The target is the plasmid mobilization relaxosome protein MobC from Weeksellaceae.

Target sequence: MRDKFIQIRVSEKEKNEFLKIASERELSLTDLILTDVLKLRDKTKHRKIMNLLNQENFDYSKVSTNINQVAKYVNTNQKIDENTLKEFNNLLRELIILKNKANDLAYKYVMEL

Starting minibinder: MSDIIKQLRRLARQLKRLRRIFSGNPRFSSLARRLERFADSLIQRFEVLAEVGGDDEVEEFLRR

Modelled complex:
């Protein structure tokens, strides 16, 4: 429990700079100072990364299966251009690659924080 | 970071175009909408990652 306080005298310019930095990092002024001066773990960064890791991820196999099912049905009736189907599959592949990179980077940050 | 966000926004625009072209096929249009929402979710994820590690680190990691 934080039940002690520290008081410092600063210029108006210095006060505004502290408040600006705290706002940019989405931290209270207290948490900003503790993070930068005492090297305490950044609670906001940790919470945000843990939230990303706890979120239910989009199910790639469901999307790929749905695309193939729709394409199979429509191609039996020759209603979708093959280039359009290739475009969907390429877009899906690009999204999956970026999803995997985002997860890899989130995991890297958890190991560093 | 702007490069990845631009790529994701381009992908979302292409999915929106395809959804509109195939508005007469509800299953295909619905699937394109789900992929568009997936791209939007990835934008949000990369924005959080850039907040935590900085734009330069995210861009460098993604070039690998």

All structures and effects described here come from computation, and none has been measured in an experiment.

What happens if the starting binder receives A39E+L49W? Its A39 only grazes the target's L95, while its L49 lies among the target's L52, A102, L105, A106 and Y109. The candidate is predicted to bind far worse, and the start remains the working design. No reliable pose emerges, so there are no new contacts to read. A charge beside a leucine or an oversized ring could each be responsible.

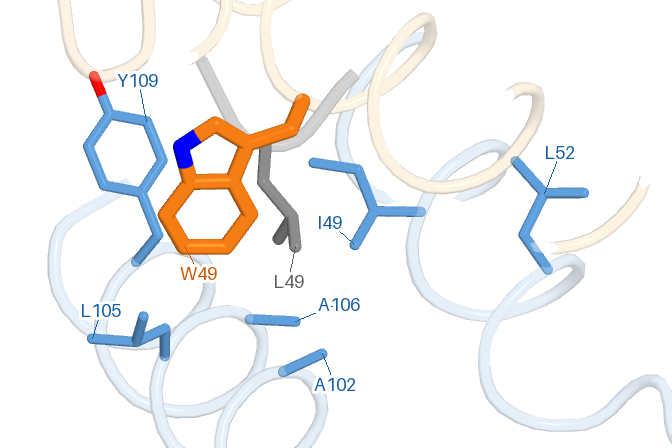
L49W near the target's L52, A102, L105 and Y109, with the old side chain gray, the new one orange and target residues blue. Only one of the repeated predictions is pictured each time, with dashes for its possible hydrogen bonds; the text counts only contacts that most of the models share.

How about I4D+V58A, where the binder's I4 brushes the target's L98 and its V58 rests on L105? Predicted binding is about the same, so neither replacement is kept. The aspartate reaches L98 and forms a salt bridge with the target's K101, but the alanine hardly meets L105, and the binder's E57 loses its salt bridge to K108. Gains and losses may cancel.

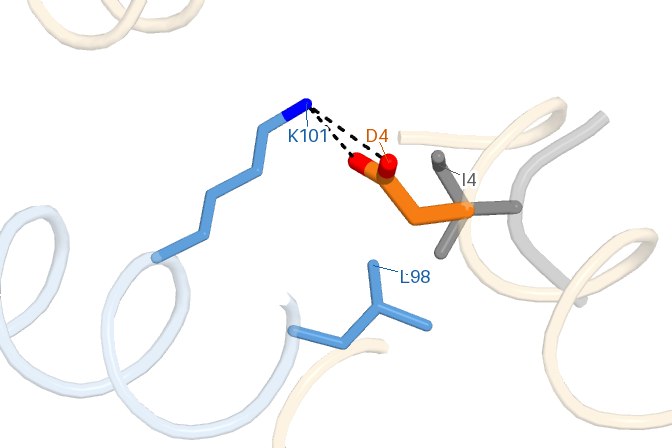
I4D beside the target's L98 and K101.

What do aromatic rings do in L18F+L49F? The binder's L18 touches the target's E87 and F88, and L49 occupies the patch around A102 and L105. The prediction hardly moves, and the working design stays. Both rings keep the old contacts, with F18 adding the target's T84 and L91 and F49 adding its I49. However, the binder's F22 loses T84 and its F46 loses L98, so the extra bulk may simply redistribute the packing.

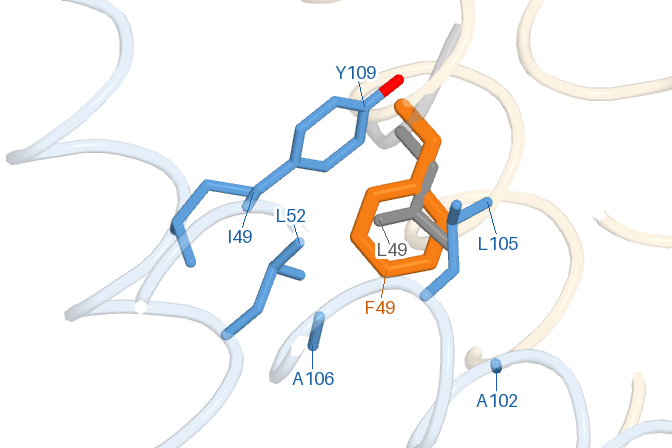
L49F among the target's I49, L52, A102, L105, A106 and Y109.

Does it matter if two arginines go, as in R17F+R27M? The binder's R17 forms a salt bridge with the target's E87, and R27 leans on V70. This candidate is expected to bind about as well as before and is not adopted. F17 finds no lasting partner, while M27 still meets V70. The E87 bridge seems dispensable, and V70 probably needs only a stretch of nonpolar side chain.

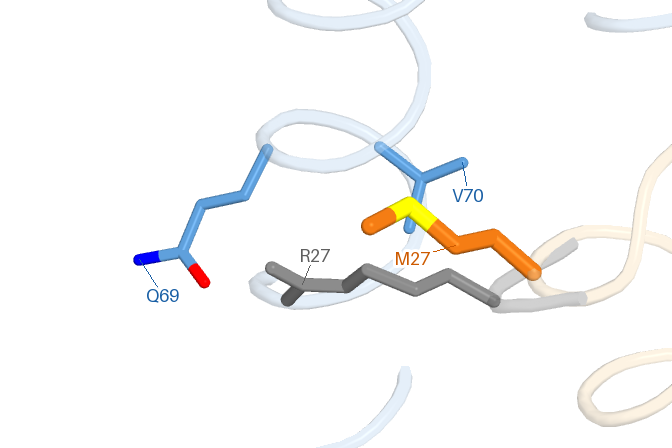
R27M next to the target's Q69 and V70.

What follows from L18N+L49I, given that the binder's L18 covers the target's E87 and F88 and its L49 sits between L52 and Y109? Binding is predicted to be far worse, and the pair is dropped. Again there is no trustworthy pose. Asparagine is polar where leucine was greasy, and isoleucine branches closer to the backbone. Since phenylalanine is tolerated at both sites, polarity or shape may be the trouble, though the two cannot be separated.

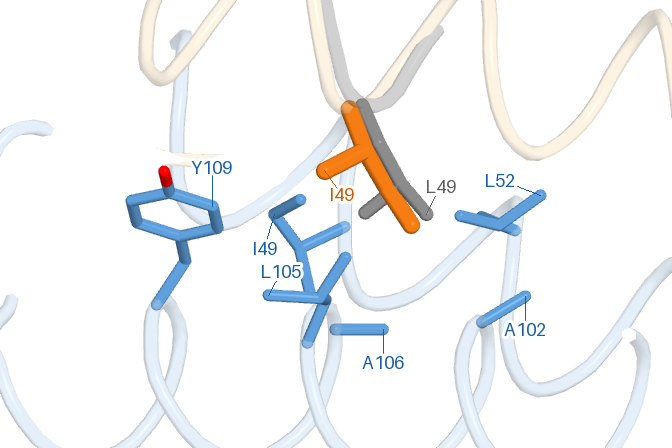
L49I with the target's L52, A102, L105, A106 and Y109.

Where does F38V+R45L lead? The binder's F38 lies against the target's F58, Y60, L95 and K99, and its R45 touches L52 and hydrogen-bonds to N57. The candidate is predicted to bind better and becomes the working design. L45 settles among the target's I49, L52, L53, A102 and A106, a nonpolar patch that should suit leucine more than arginine. V38 meets E56, D59, Y60 and L95, and the binder's R34 and R37 both gain salt bridges to D59. The smaller valine may let that stretch of target approach, but the credit belongs to the pair.

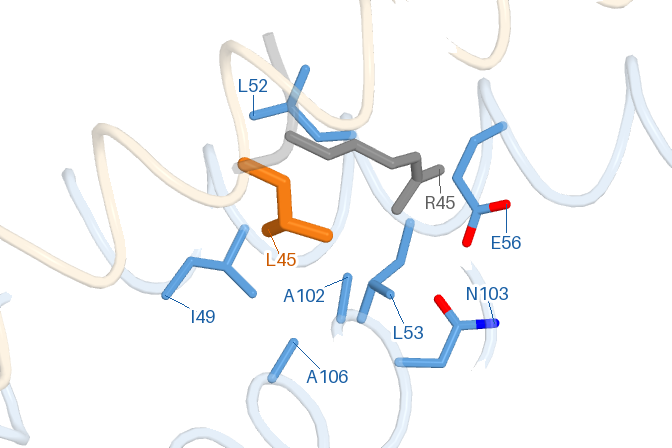
R45L among the target's I49, L52, L53, A102 and A106.

What does G53Y do at a binder position that has no steady contact with the target? The prediction is for better binding, and Y53 joins the working design. The tyrosine lies against the target's L105 and Y109 and hydrogen-bonds to the backbone of Y109. As the only replacement, it earns the credit, probably by covering nonpolar surface that glycine cannot reach.

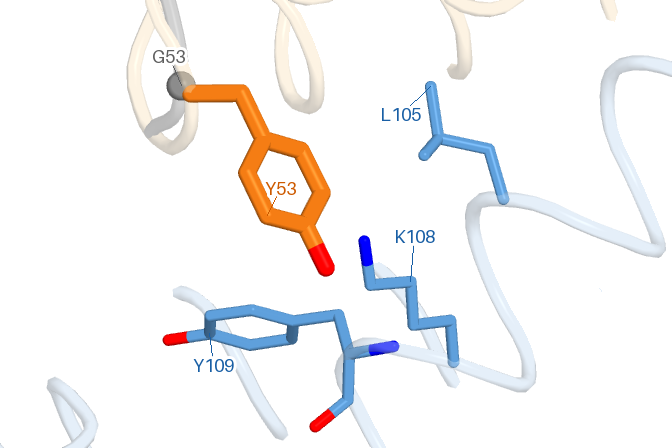
G53Y beside the target's L105, K108 and Y109.

How does Q7N+F22M fare, when the binder's Q7 touches the target's L98 and its F22 touches I80, T84 and F88? There is no real change in predicted binding, and the candidate is set aside. The shorter N7 loses hold of the target, while M22 keeps I80 and T84 but not F88. Neither lost contact appears essential, although a new hydrogen bond from the binder's R27 to the target's Q69 may compensate.

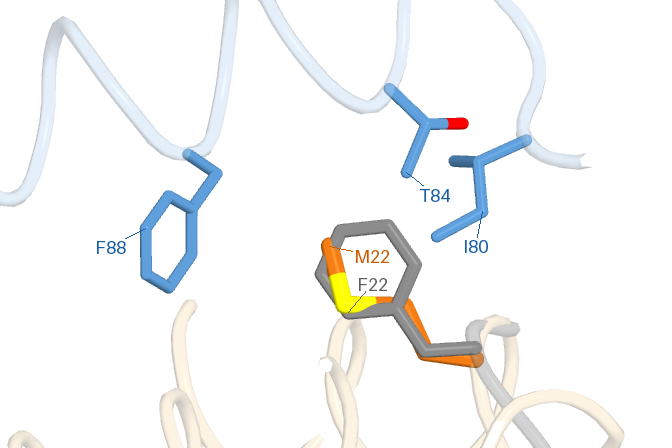
F22M near the target's I80, T84 and F88.

What about L15I+Y53W? The binder's L15 rests on the target's L91, and Y53 has its packing on L105 and Y109 and its backbone hydrogen bond. This one is predicted to bind worse, so leucine and tyrosine stay. I15 still touches L91, and W53 spreads onto the target's K108 and E112 but lacks the hydrogen bond. That loss may outweigh the wider contact, though isoleucine could also sit less well in the binder's first helix.

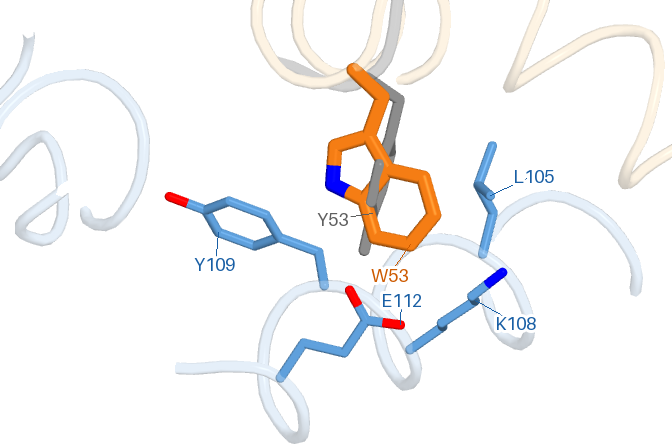
Y53W against the target's L105, K108, Y109 and E112.

What is the effect of R34E+L45F? The binder's R34 pairs with the target's D59 and touches K62 and V63, while L45 fills the patch formed by I49, L52, L53, A102 and A106. Predicted binding is far worse, and the working design is unchanged. E34 makes no steady contact, and the binder's R37 loses its bridge to D59 as well. F45 keeps L53, A102 and A106 but misses I49 and L52. Repulsion from D59 and a poorly fitting ring are both plausible causes.

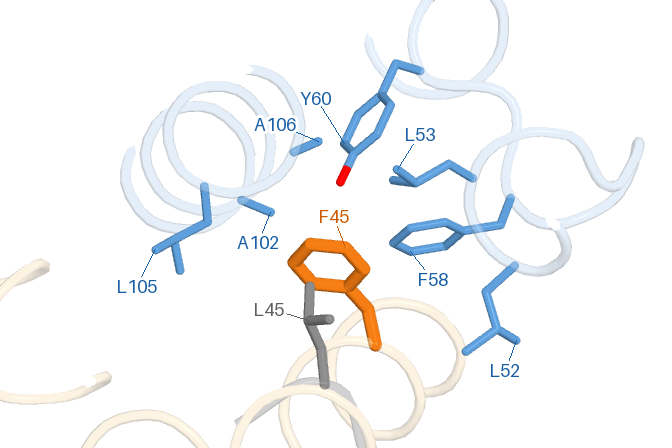
L45F with the target's L52, L53, A102 and A106.

How does L18F+F61I compare, with the binder's L18 on the target's E87 and F88 and its F61 on D104 and L105? The candidate is modelled as binding worse and is not kept. F18 again adds T84 and L91 as the binder's F22 loses T84, while I61 touches only L105. Because L18F was harmless in an earlier pairing, suspicion falls on the loss of the ring at 61, without proof.

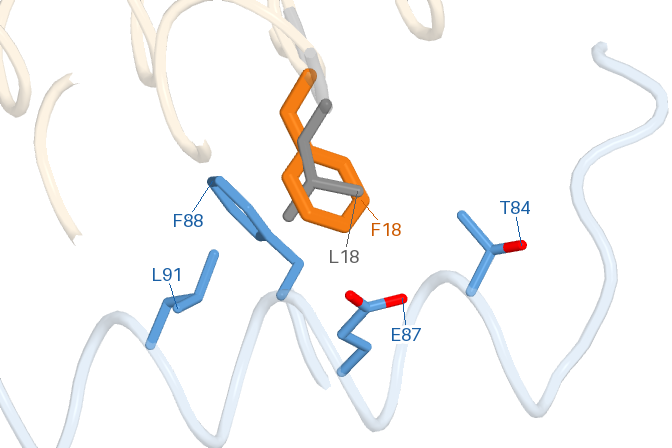
L18F beside the target's T84, E87, F88 and L91.

What comes of N25E+L62V? The binder's N25, in a loop, just reaches the target's I80, and its L62 touches K101 and hydrogen-bonds to it through the backbone. Better binding is predicted, and both replacements enter the working design. E25 only skims the target's Y73, V74 and K79, and V62 keeps the packing on K101 without the hydrogen bond. Elsewhere, the binder's Q7 gains a hydrogen bond to E94, its L42 meets L95 and its F61 meets K101. These small shifts do not clearly explain the gain.

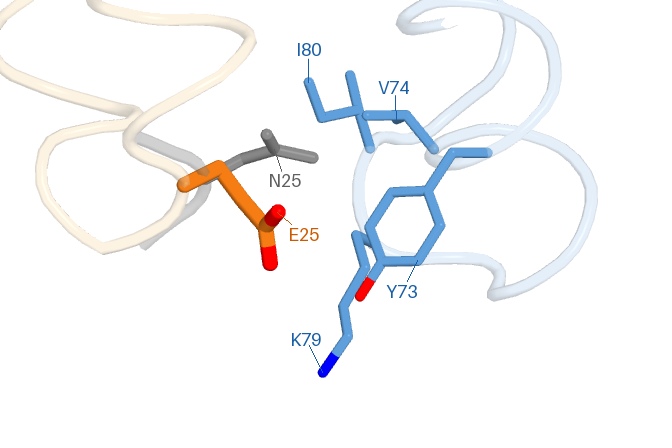
N25E near the target's Y73, V74, K79 and I80.

What does L31T+V38L do to the binder's second helix? Its L31 lies along the target's V63, N66, I67 and V70, and its V38 touches D59, Y60 and L95. The result is worse predicted binding, and both are discarded. T31 retains only N66, and L38 touches only E56. Threonine is probably too short and polar for that mostly nonpolar strip, while leucine may be too long for the place valine occupies.

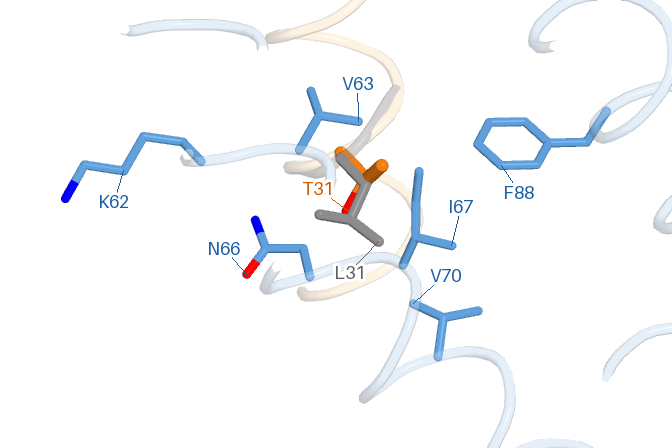
L31T facing the target's V63, N66, I67 and V70.

Are lysine and arginine interchangeable in R34K, where the binder's arginine bridges to the target's D59 and touches K62 and V63? The lysine candidate is predicted to bind worse, so R34 stays. K34 contacts only the target's F58, and the salt bridge disappears. Positive charge alone seems insufficient here. Arginine's longer reach and flat, hydrogen-bonding tip probably make the pairing with D59 possible.

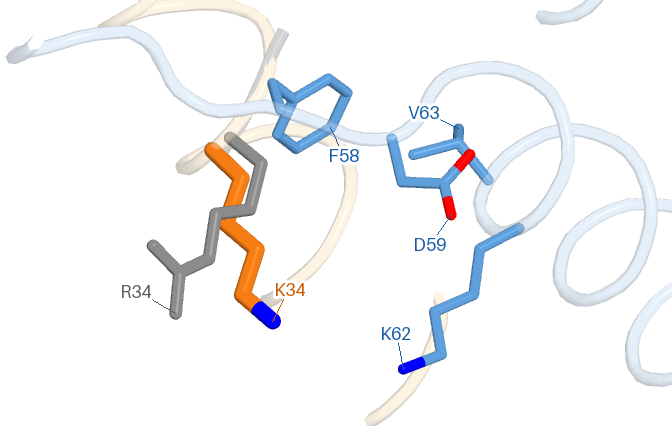
R34K with the target's F58, D59, K62 and V63.

What happens with V58P+R64K? The binder's V58 rests on the target's L105, and its terminal R64 makes a backbone hydrogen bond to K101. The candidate comes out far worse in predicted binding and is dropped. P58 still touches L105, but K64 has no steady contact, and distant contacts change too, with the binder's F28 leaving the target's F88. Alanine was tolerated at 58, so proline may be distorting the third helix and shifting the pose, although R64K could contribute.

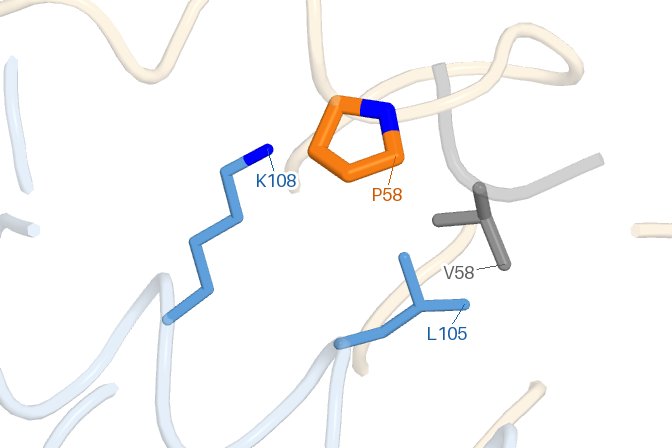
V58P near the target's L105 and K108, with the old binder laid onto the new pose.

And R37K+V38N, where the binder's R37 forms a salt bridge with the target's D59 and its V38 touches D59, Y60 and L95? Binding is expected to be worse, so the working design stands. K37 holds no steady contact, and the binder's R34 also loses its bridge to D59. N38 meets F58 and hydrogen-bonds to Y60 but leaves L95. One new hydrogen bond apparently cannot make up for those losses.

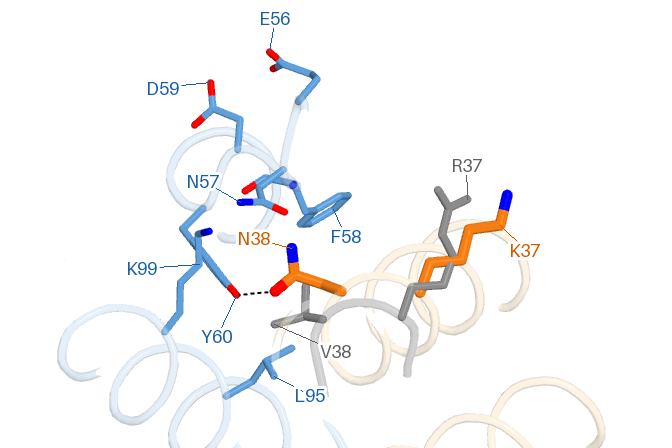
V38N and R37K near the target's F58, D59, Y60 and L95.

How much changes with Q7S, given that the binder's Q7 hydrogen-bonds to the target's E94 and leans on L98? Predicted binding is essentially level, and glutamine is retained. Serine loses the hydrogen bond and scarcely reaches L98. Together with the asparagine result, this suggests that position 7 contributes little.

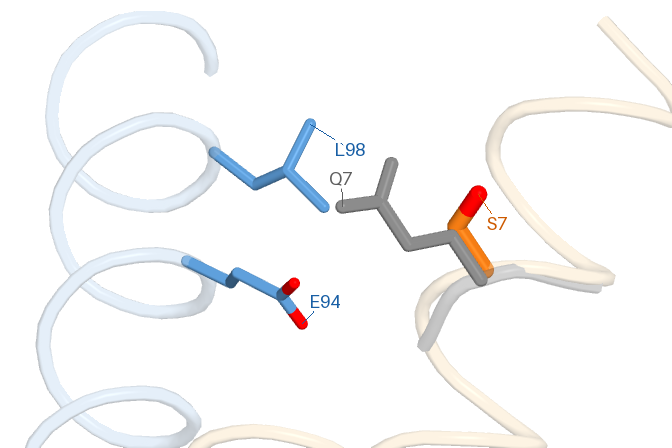
Q7S beside the target's E94 and L98.

What about R27E+F28L? The binder's R27 touches the target's V70, and its F28 touches V70, I80 and F88. The candidate is predicted to bind about equally well and is not carried forward. E27 still meets V70, so charge seems unimportant there. L28 keeps V70 and F88 and trades I80 for V74, suggesting that this site accepts more than one sizeable nonpolar shape.

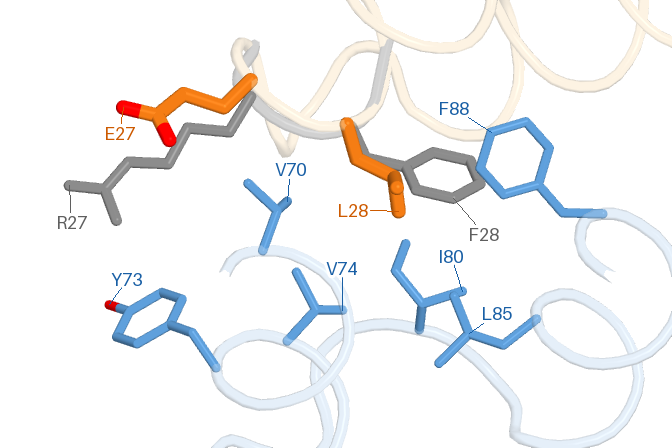
F28L and R27E near the target's V70, V74, I80 and F88.

The best design overall carries N25E+F38V+R45L+G53Y+L62V. It is predicted to bind far better than the start, and its modelled interface is a confident one.

Final sequence: MSDIIKQLRRLARQLKRLRRIFSGEPRFSSLARRLERVADSLIQLFEVLAEVYGDDEVEEFVRR

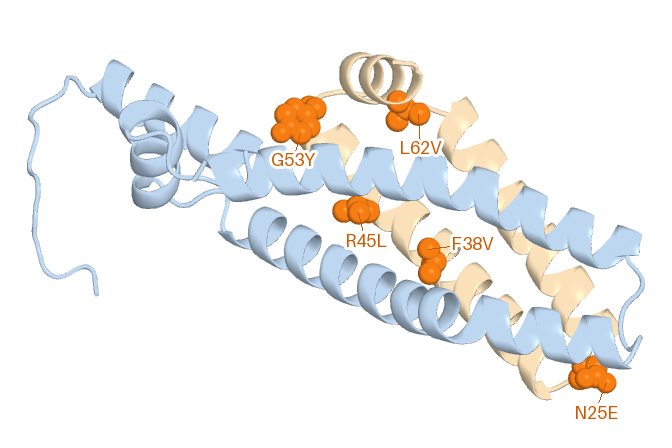
The whole final complex, with the target pale blue, the binder pale orange and the side chains that differ from the start as orange spheres.

So what does this target want from a binder? The predictions favor a long nonpolar face. The binder's L11, L15, L18, F28, L31 and L35 cover the target's V63, V70, F88, L91 and L95, while its L45 and L49 cover the patch around L52, A102 and L105. They favor tyrosine at binder position 53 for packing and a hydrogen bond at the target's Y109, and probably an aromatic ring at 61. Near the target's D59, they favor arginine at 34, probably arginine at 37 too, and a small nonpolar residue such as valine at 38. Binder positions 7, 17 and 27 appear permissive.

The predictions argue against lysine at binder position 34. With less certainty, since these replacements came in pairs, they also disfavor an acid at 34 or 39, polar residues at 18, 31 or 38, phenylalanine at 45, tryptophan at 49 or 53, isoleucine at 49, and proline in the third helix.